Engineer: The target is EF-hand calcium-binding domain-containing protein 1, from Pectinidae.

Target sequence: MESLKAKARSRRKLVDDLHRKSHFGVPEVERLLKMHQKNAGTHGKSDKPKMERQRFADLLYEEFKMTDDVLMDRIFRAFDVDADGYLSDEEWVLGFSTFLKGSLEEKMKYTFKVYDQNADGFISREEMFQFLKNSLVTQQTEEDPDEGIKELVELLLKKMDDDHDSKLSLKDFEQAVQEEPLLLELLGPCLPSRKFTEKFLTLIGCDNRST

Starting minibinder: MSKEDKKEILKLFKKLLKFQLRYYIYLIEIYAKSGDKDKLKKVIYKFYRNIEKLSIIDKYYKR

In silico complex, binder last:
């Protein structure tokens, strides 16, 4: 009896905390936590439910039709704040808060984190080339798309890199995106489409049927 | 970044997206013939994502 009351009180505190820290209402937080629990496992070493990278990637494909394995790994790492290789329930909810409902400012910081592979606060020339090459995959022997990608990287650096140090800072990235929001996902799709965002929000929102 | 710079970047990006669409059409044909339904679905999603990007670029470019 008291153990069940303690668990219920702890769960309610978690829900209220995540509601306060996120763009989700209480019902949405509850649904997201249930979804995490259903898709998380106890890995034999820990009793705490955690979501594996591969399961998260499968969910990104299933719910959002994301198909870029390189970017899905980067998205996972952007969600995985403590870098332990698993997603906790808190990371899951807070990550989706930005991913699905974030402001432009939140989305800019998120997408920069996705692209900043070594977490040094910059996107290097080589990182830009590799992300664009991955995102714009073509047959290499036809019309030499690598040359077009190199041209785009050089143009981006020329126009956005105020310090001329051959890399993009968060400041450079944010300024460019604020002036042209289309540049937000220029190095590859790391946010869901509007269509699949609305579909997923309907799935976790109870209020859709009450209108 | 100037308005001209933005147009130059988007023009080149649009050109690269068009090359990629031709490649996805080629892959769709290959995977349809081979019967690899999973790869076919994934390439179709990539194709439509690129069409969406091109549509958005065309909207902004005309401004």
């Amino acid at each position: 009896m008291e153990s069940l009351k303690a668990k219920a009180r702890s769960r309610r505190k978690l829900v209220d905390d995540l509601h306060r820290k996120s763009h989700f209402g209480v019902p949405e937080v509850e649904r997201l936590l249930k979804m995490h629990q259903k898709n998380a496992g106890t890995h034999g070493k820990s009793d705490k439910p955690k979501m594996e990278r591969q399961r998260f990637a499968d969910l990104l494909y299933e719910e959002f039709k994301m198909t870029d394995d390189v970017l899905m790994d980067r998205i996972f790492r952007a969600f995985d704040v403590d870098a332990d290789g698993y997603l906790s329930d808190e990371e899951w909810v807070l990550g989706f808060s930005t991913f699905l409902k974030g402001s432009l400012e939140e989305k800019m910081k998120y997408t920069f984190k996705v692209y900043d592979q070594n977490a040094d606060g910059f996107i290097s020339r080589e990182e830009m080339f590799q992300f664009l090459k991955n995102s714009l995959v073509t047959q290499q022997t036809e019309e030499d798309p690598d040359e077009g990608i190199k041209e785009l990287v050089e143009l981006l650096l020329k126009k956005m890199d105020d310090d001329h140090d051959s890399k993009l800072s968060l400041k450079d990235f944010e300024q460019a995106v604020q002036e042209e929001p289309l540049l937000l996902e220029l190095l590859g799709p790391c946010l869901p489409s509007r269509k699949f965002t609305e579909k997923f929000l309907t799935l976790i929102g109870c209020d859709n049927r009450s209108t | 970044m100037s308005k001209e710079d933005k147009k130059e970047i988007l023009k080149l990006f649009k050109k690269l997206l068009k090359f990629q669409l031709r490649y996805y059409i080629y892959l769709i044909e290959i995977y349809a013939k081979s019967g690899d339904k999973d790869k076919l679905k994934k390439v179709i999603y990539k194709f439509y994502r690129n069409i969406e990007k091109l549509s958005i670029i065309d909207k902004y470019y005309k401004r």

Analyst: All structures and binding effects here come from computation, not measurement.

Engineer: Would ordering Y45D give me a better binder than I have now?

Analyst: No, a worse one is predicted. Y45, on the binder's second helix, rests against target Y61, K65 and T67. Short, charged aspartate probably cannot replace that broad ring, and the variant has no reliable placement on the target.

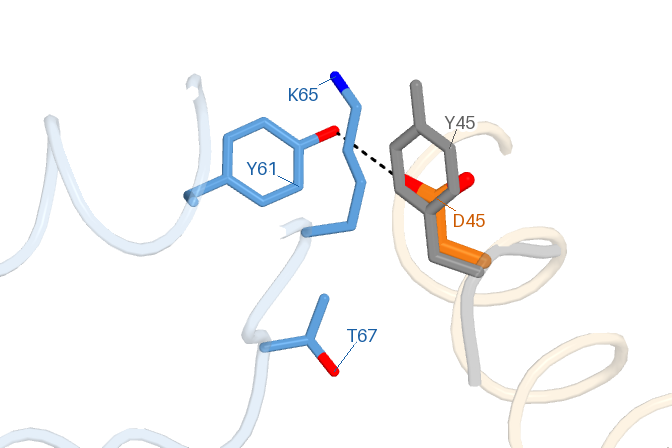
Y45D beside target Y61, K65 and T67, with the old side chain gray, the new one orange and target residues blue. Throughout, dashed lines are the polar contacts of just the one model drawn; the description keeps to bonds found in a majority of the models.

Engineer: Characterise the binding outcome of E52A.

Analyst: Severely impaired, in the prediction. Binder E52, also on helix 2, only grazes target S193, yet with alanine the complex becomes uncertain. The contacts don't explain so large a loss.

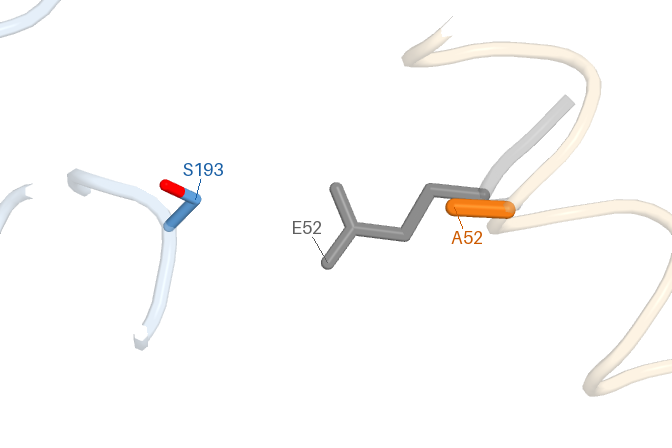
E52A near target S193.

Engineer: Summarise the binding consequence of L10I with Y45E.

Analyst: Reduced predicted binding. Binder L10, on helix 1, lies against target E180 and L182, and the variant gives no dependable structure to compare. Again replacing the Y45 ring with an acid is a plausible cause, though isoleucine may contribute.

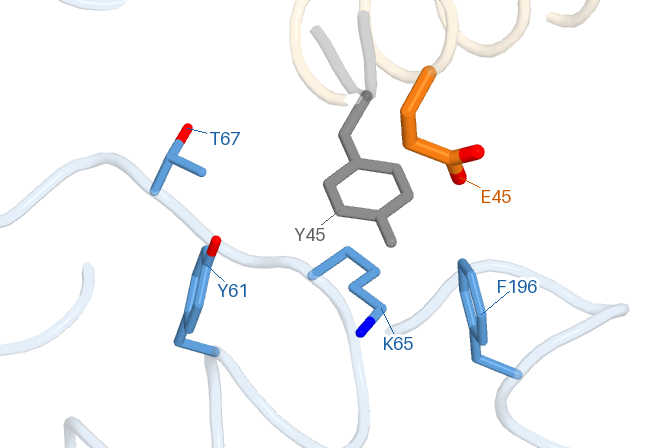
Y45E with target Y61, K65, T67 and F196.

Engineer: Would L12V with R49N give me a better binder?

Analyst: No, it is expected to be worse. Binder L12 touches target E151 and L152, while R49 forms a salt bridge to target E185 and a hydrogen bond to the L191 backbone. How the variant sits is unclear. Asparagine lacks arginine's charge and reach, and valine is shorter than leucine, so either could be responsible.

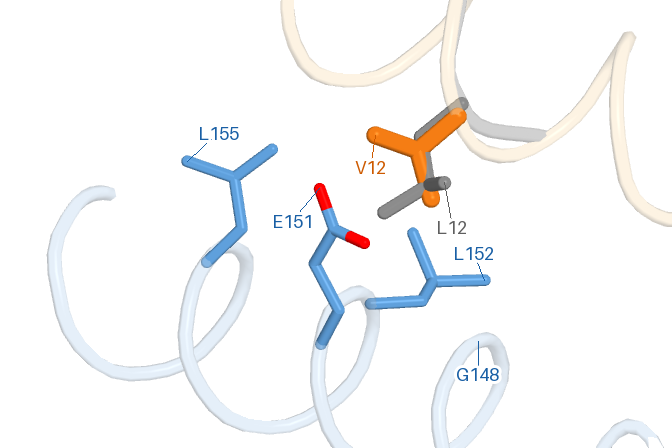
L12V among target G148, E151, L152 and L155.

Engineer: How would you characterise F13Y?

Analyst: Predicted binding improves, and this becomes the baseline. Tyrosine keeps phenylalanine's packing from helix 1 onto target L136 and L186, a greasy surface suited to a ring. Elsewhere, binder M1 loses contact with target K159, and binder L17 with L136. No hydrogen bond appears for the new hydroxyl, so the gain has no evident explanation.

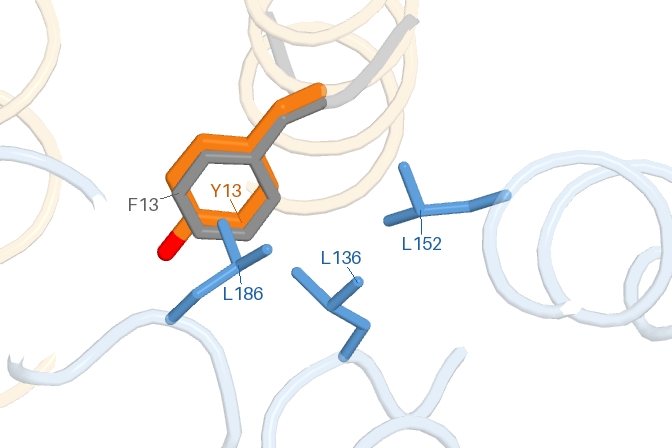
F13Y with target L136, L152 and L186.

Engineer: What is the consequence of I9Q?

Analyst: Greatly reduced binding is predicted. Binder I9, on helix 1, nestles against L155, L156 and K159 on a target helix. Glutamine's polar amide probably suits that largely nonpolar patch poorly, and no convincing bound arrangement emerges.

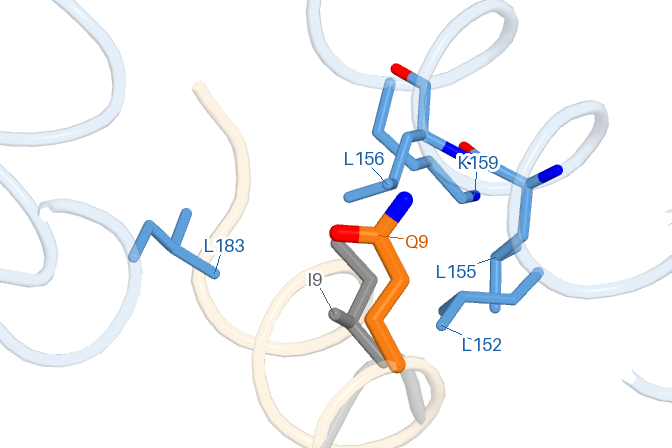
I9Q, laid onto the earlier design's pose, with target L152, L155, L156, K159 and L183.

Engineer: Would ordering E52V with Y60L get me something better?

Analyst: No, a far worse binder is predicted, with no settled position on the target. In the baseline, binder E52 skims target S193 and R194, while Y60 hydrogen-bonds to target E180 and leans on L182. Losing the ring may matter, but the earlier E52A result also makes the glutamate's removal suspect.

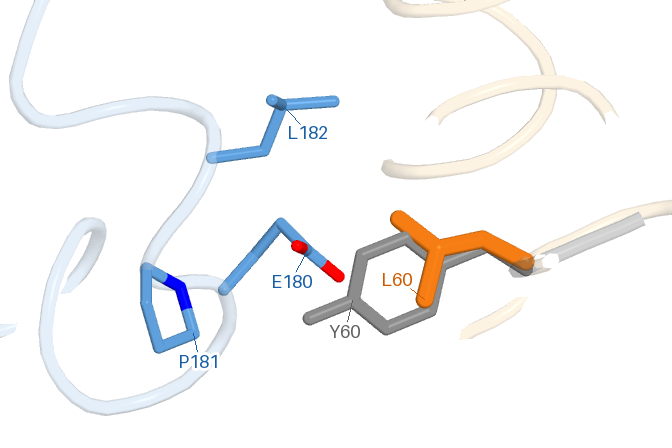
Y60L beside target E180, P181 and L182.

Engineer: Characterise the trial combining L10N and K46L.

Analyst: Modelled binding is strongly impaired. Asparagine puts a small polar group where binder L10 meets target E180 and L182. Leucine's side chain cannot make the hydrogen bond that binder K46 offers target T67. Either could hurt, and the variant's structure is too uncertain to show new contacts.

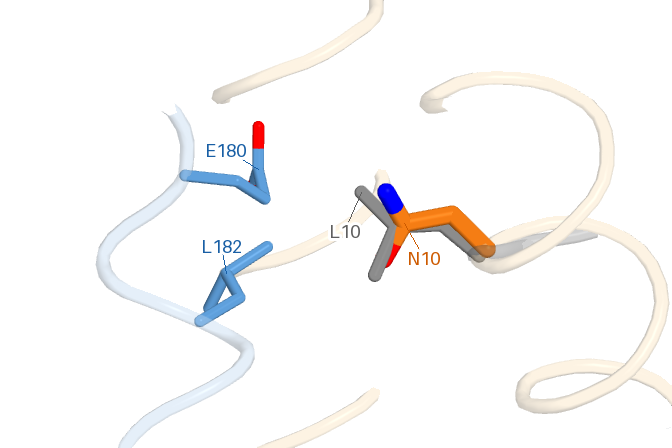
L10N near target E180 and L182.

Engineer: Summarise what Q20L does to binding.

Analyst: It sharply reduces predicted binding. Binder Q20, on helix 1, touches target L136 and hydrogen-bonds to the backbone of S135 and V137. Leucine yields no trustworthy complex. Its side chain can pack but cannot form those bonds, which suggests this spot needs a polar group.

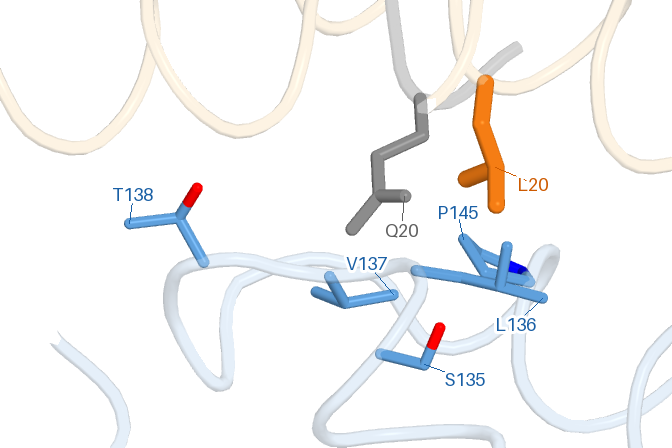
Q20L with target S135, L136, V137, T138 and P145.

Engineer: Would K42E with Y45R be a better binder?

Analyst: No, it is computed to be far worse. Binder E42 hydrogen-bonds to target T67, but both mutated positions lose target Y61, and R45 retains only K65. Along helix 2, K46 stops packing against target T67, and R49 loses its bonds to E185 and L191. This helix seems to loosen its hold, though neither mutation can be blamed alone.

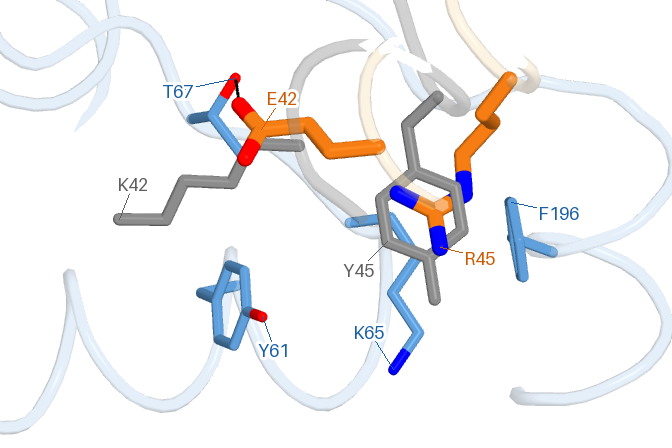
Y45R and K42E with target Y61, K65, T67 and F196.

Engineer: Characterise the outcome of M1Q with Y60F.

Analyst: Heavily impaired binding is expected, and the bound geometry is unresolved. Binder M1, in the opening loop, touches target A176 and makes a backbone hydrogen bond to E179. Glutamine is more polar than methionine, while phenylalanine lacks the hydroxyl that Y60 offers target E180. This trial cannot separate those effects.

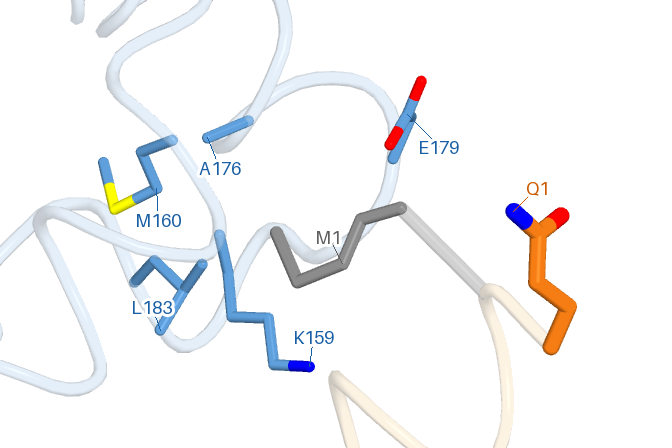
M1Q, laid onto the earlier design's pose, with target K159, M160, A176, E179 and L183.

Engineer: What is the consequence of Y13H with F19L?

Analyst: Reduced binding, as modelled. Binder H13 keeps target L186 but loses L136. L19 reaches target E143, whereas F19 only brushes T138. Binder L16 also gains target I149, and Y26 shifts from target Q139 to Q140. The smaller, more polar histidine may cover the leucines less well, but its effect isn't isolated.

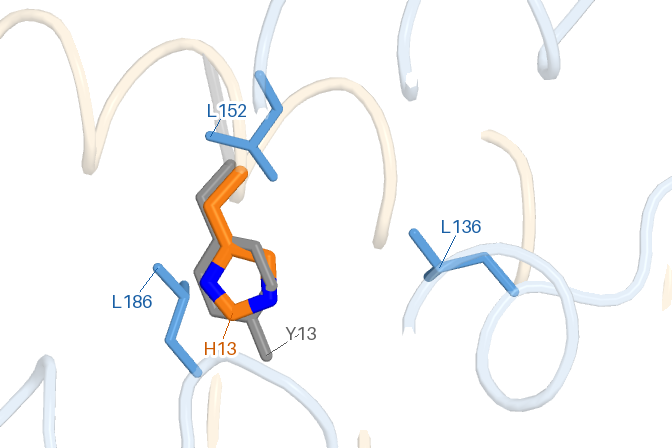
Y13H beside target L136, L152 and L186.

Engineer: Would ordering K6R give me a better binder?

Analyst: Yes, a better one is predicted, and it joins F13Y in the baseline. Both residues lie along target E179 and E180, but arginine trades lysine's hydrogen bond to the E179 backbone for a salt bridge with E180. Its broad charged tip may suit this acidic patch better. Binder M1 and L17 also regain target K159 and L136, respectively.

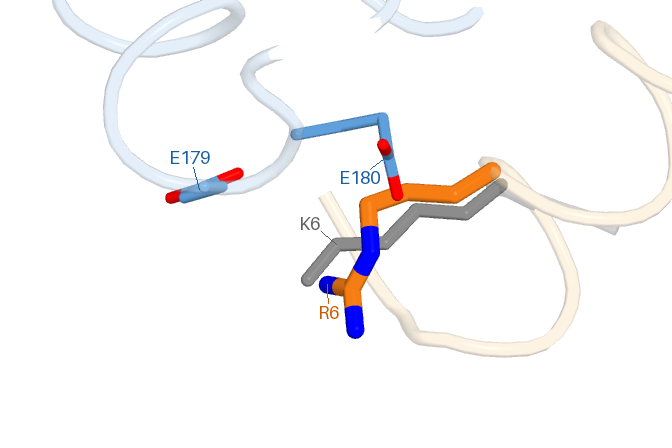
K6R with target E179 and E180.

Engineer: Characterise Y24L with Y60F.

Analyst: Predicted binding improves, so both are carried forward. Binder Y24 hardly reaches target S135, and L24 has no consistent partner. F60 stays against target L182. Binder L17 and K46 lose their packing with target L136 and T67, so the contacts don't account for the gain. In the preceding baseline Y60 already lacks its bond to E180, which may make the hydroxyl dispensable. The earlier loss with Y60F could therefore reflect M1Q or the different background.

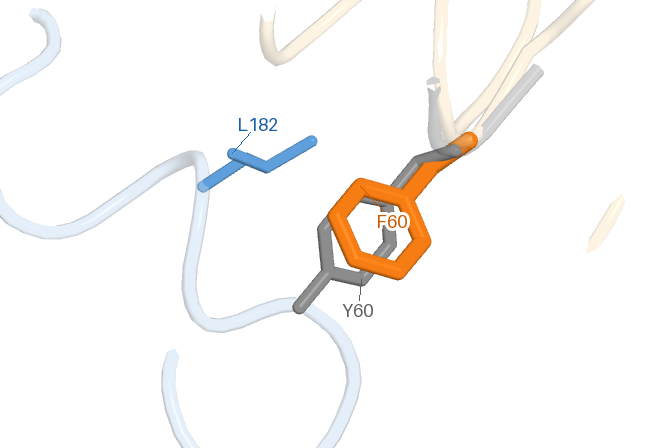
Y60F beside target L182.

Engineer: Summarise the effect of L12K with Y61A.

Analyst: Computed binding is reduced. Binder K12 turns leucine's contact with target E151 into a salt bridge, keeps L152 and adds L155. However, the binder's own Y61, in its closing loop, hydrogen-bonds to target E180 and lies against E180 and L182, and alanine retains none of that. Binder Q20 also loses its bond to target V137. These losses may outweigh the new charge pair.

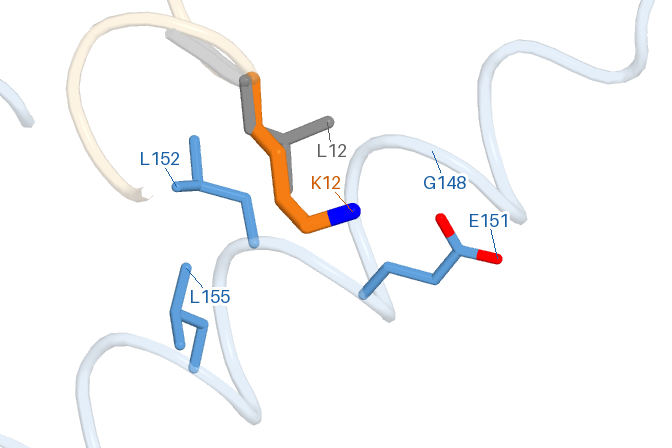
L12K among target G148, E151, L152 and L155.

Engineer: Would L10F with Q20S give me a better binder?

Analyst: Yes, by prediction, and both enter the baseline. Binder F10 meets target E180, L182 and L183 as leucine does, perhaps filling the space more fully. S20 still hydrogen-bonds to the target backbone, at L136 and V137 instead of S135 and V137. Binder L17 and L24 gain packing with target L136 and V137, and K46 bonds to T67, while M1 and R6 lose packing with target A176 and E179. The credit belongs to the pair.

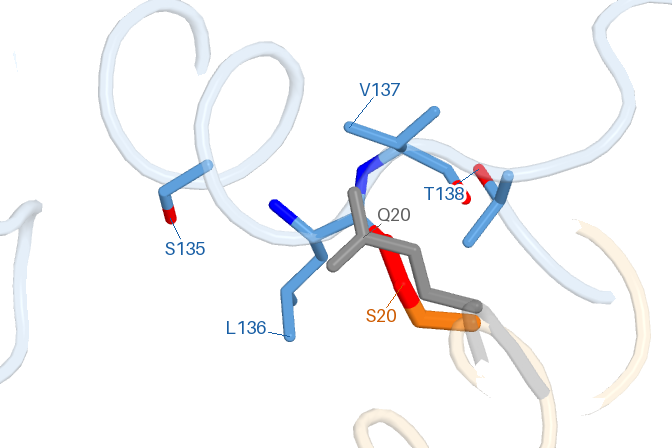
Q20S with target S135, L136, V137 and T138.

Engineer: Which design is best overall?

Analyst: The one carrying K6R, L10F, F13Y, Q20S, Y24L and Y60F. It is predicted to bind far better than the start, with a confidently modelled interface.

Final sequence: MSKEDRKEIFKLYKKLLKFSLRYLIYLIEIYAKSGDKDKLKKVIYKFYRNIEKLSIIDKFYKR

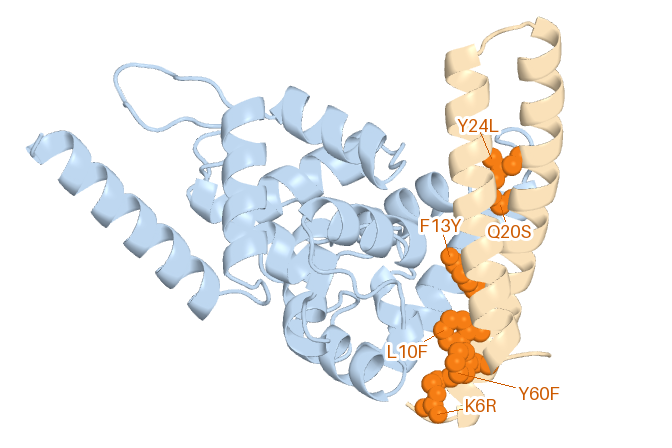
The whole final complex, with the target pale blue, the binder pale orange and side chains that differ from the start as orange spheres.

Engineer: What does this target want from a binder?

Analyst: The predictions favor a nonpolar face on helix 1, with binder I9, F10, L12, Y13 and L16 covering the target's leucine-rich surface. Around it, they favor arginine at binder position 6 for target E180, and a hydrogen-bonding side chain at 20 for the backbone near V137. On helix 2, they favor keeping Y45 against target Y61, K65 and T67, and R49 paired with target E185. Rings at binder positions 60 and 61 cover target L182.

They disfavor glutamine at binder position 9, leucine at 20, charged replacements for Y45, and swapping E52 for a small nonpolar residue, despite its scant contact. The preferences at 10, 12, 49, 60 and 61 are less certain because they rest on paired mutations.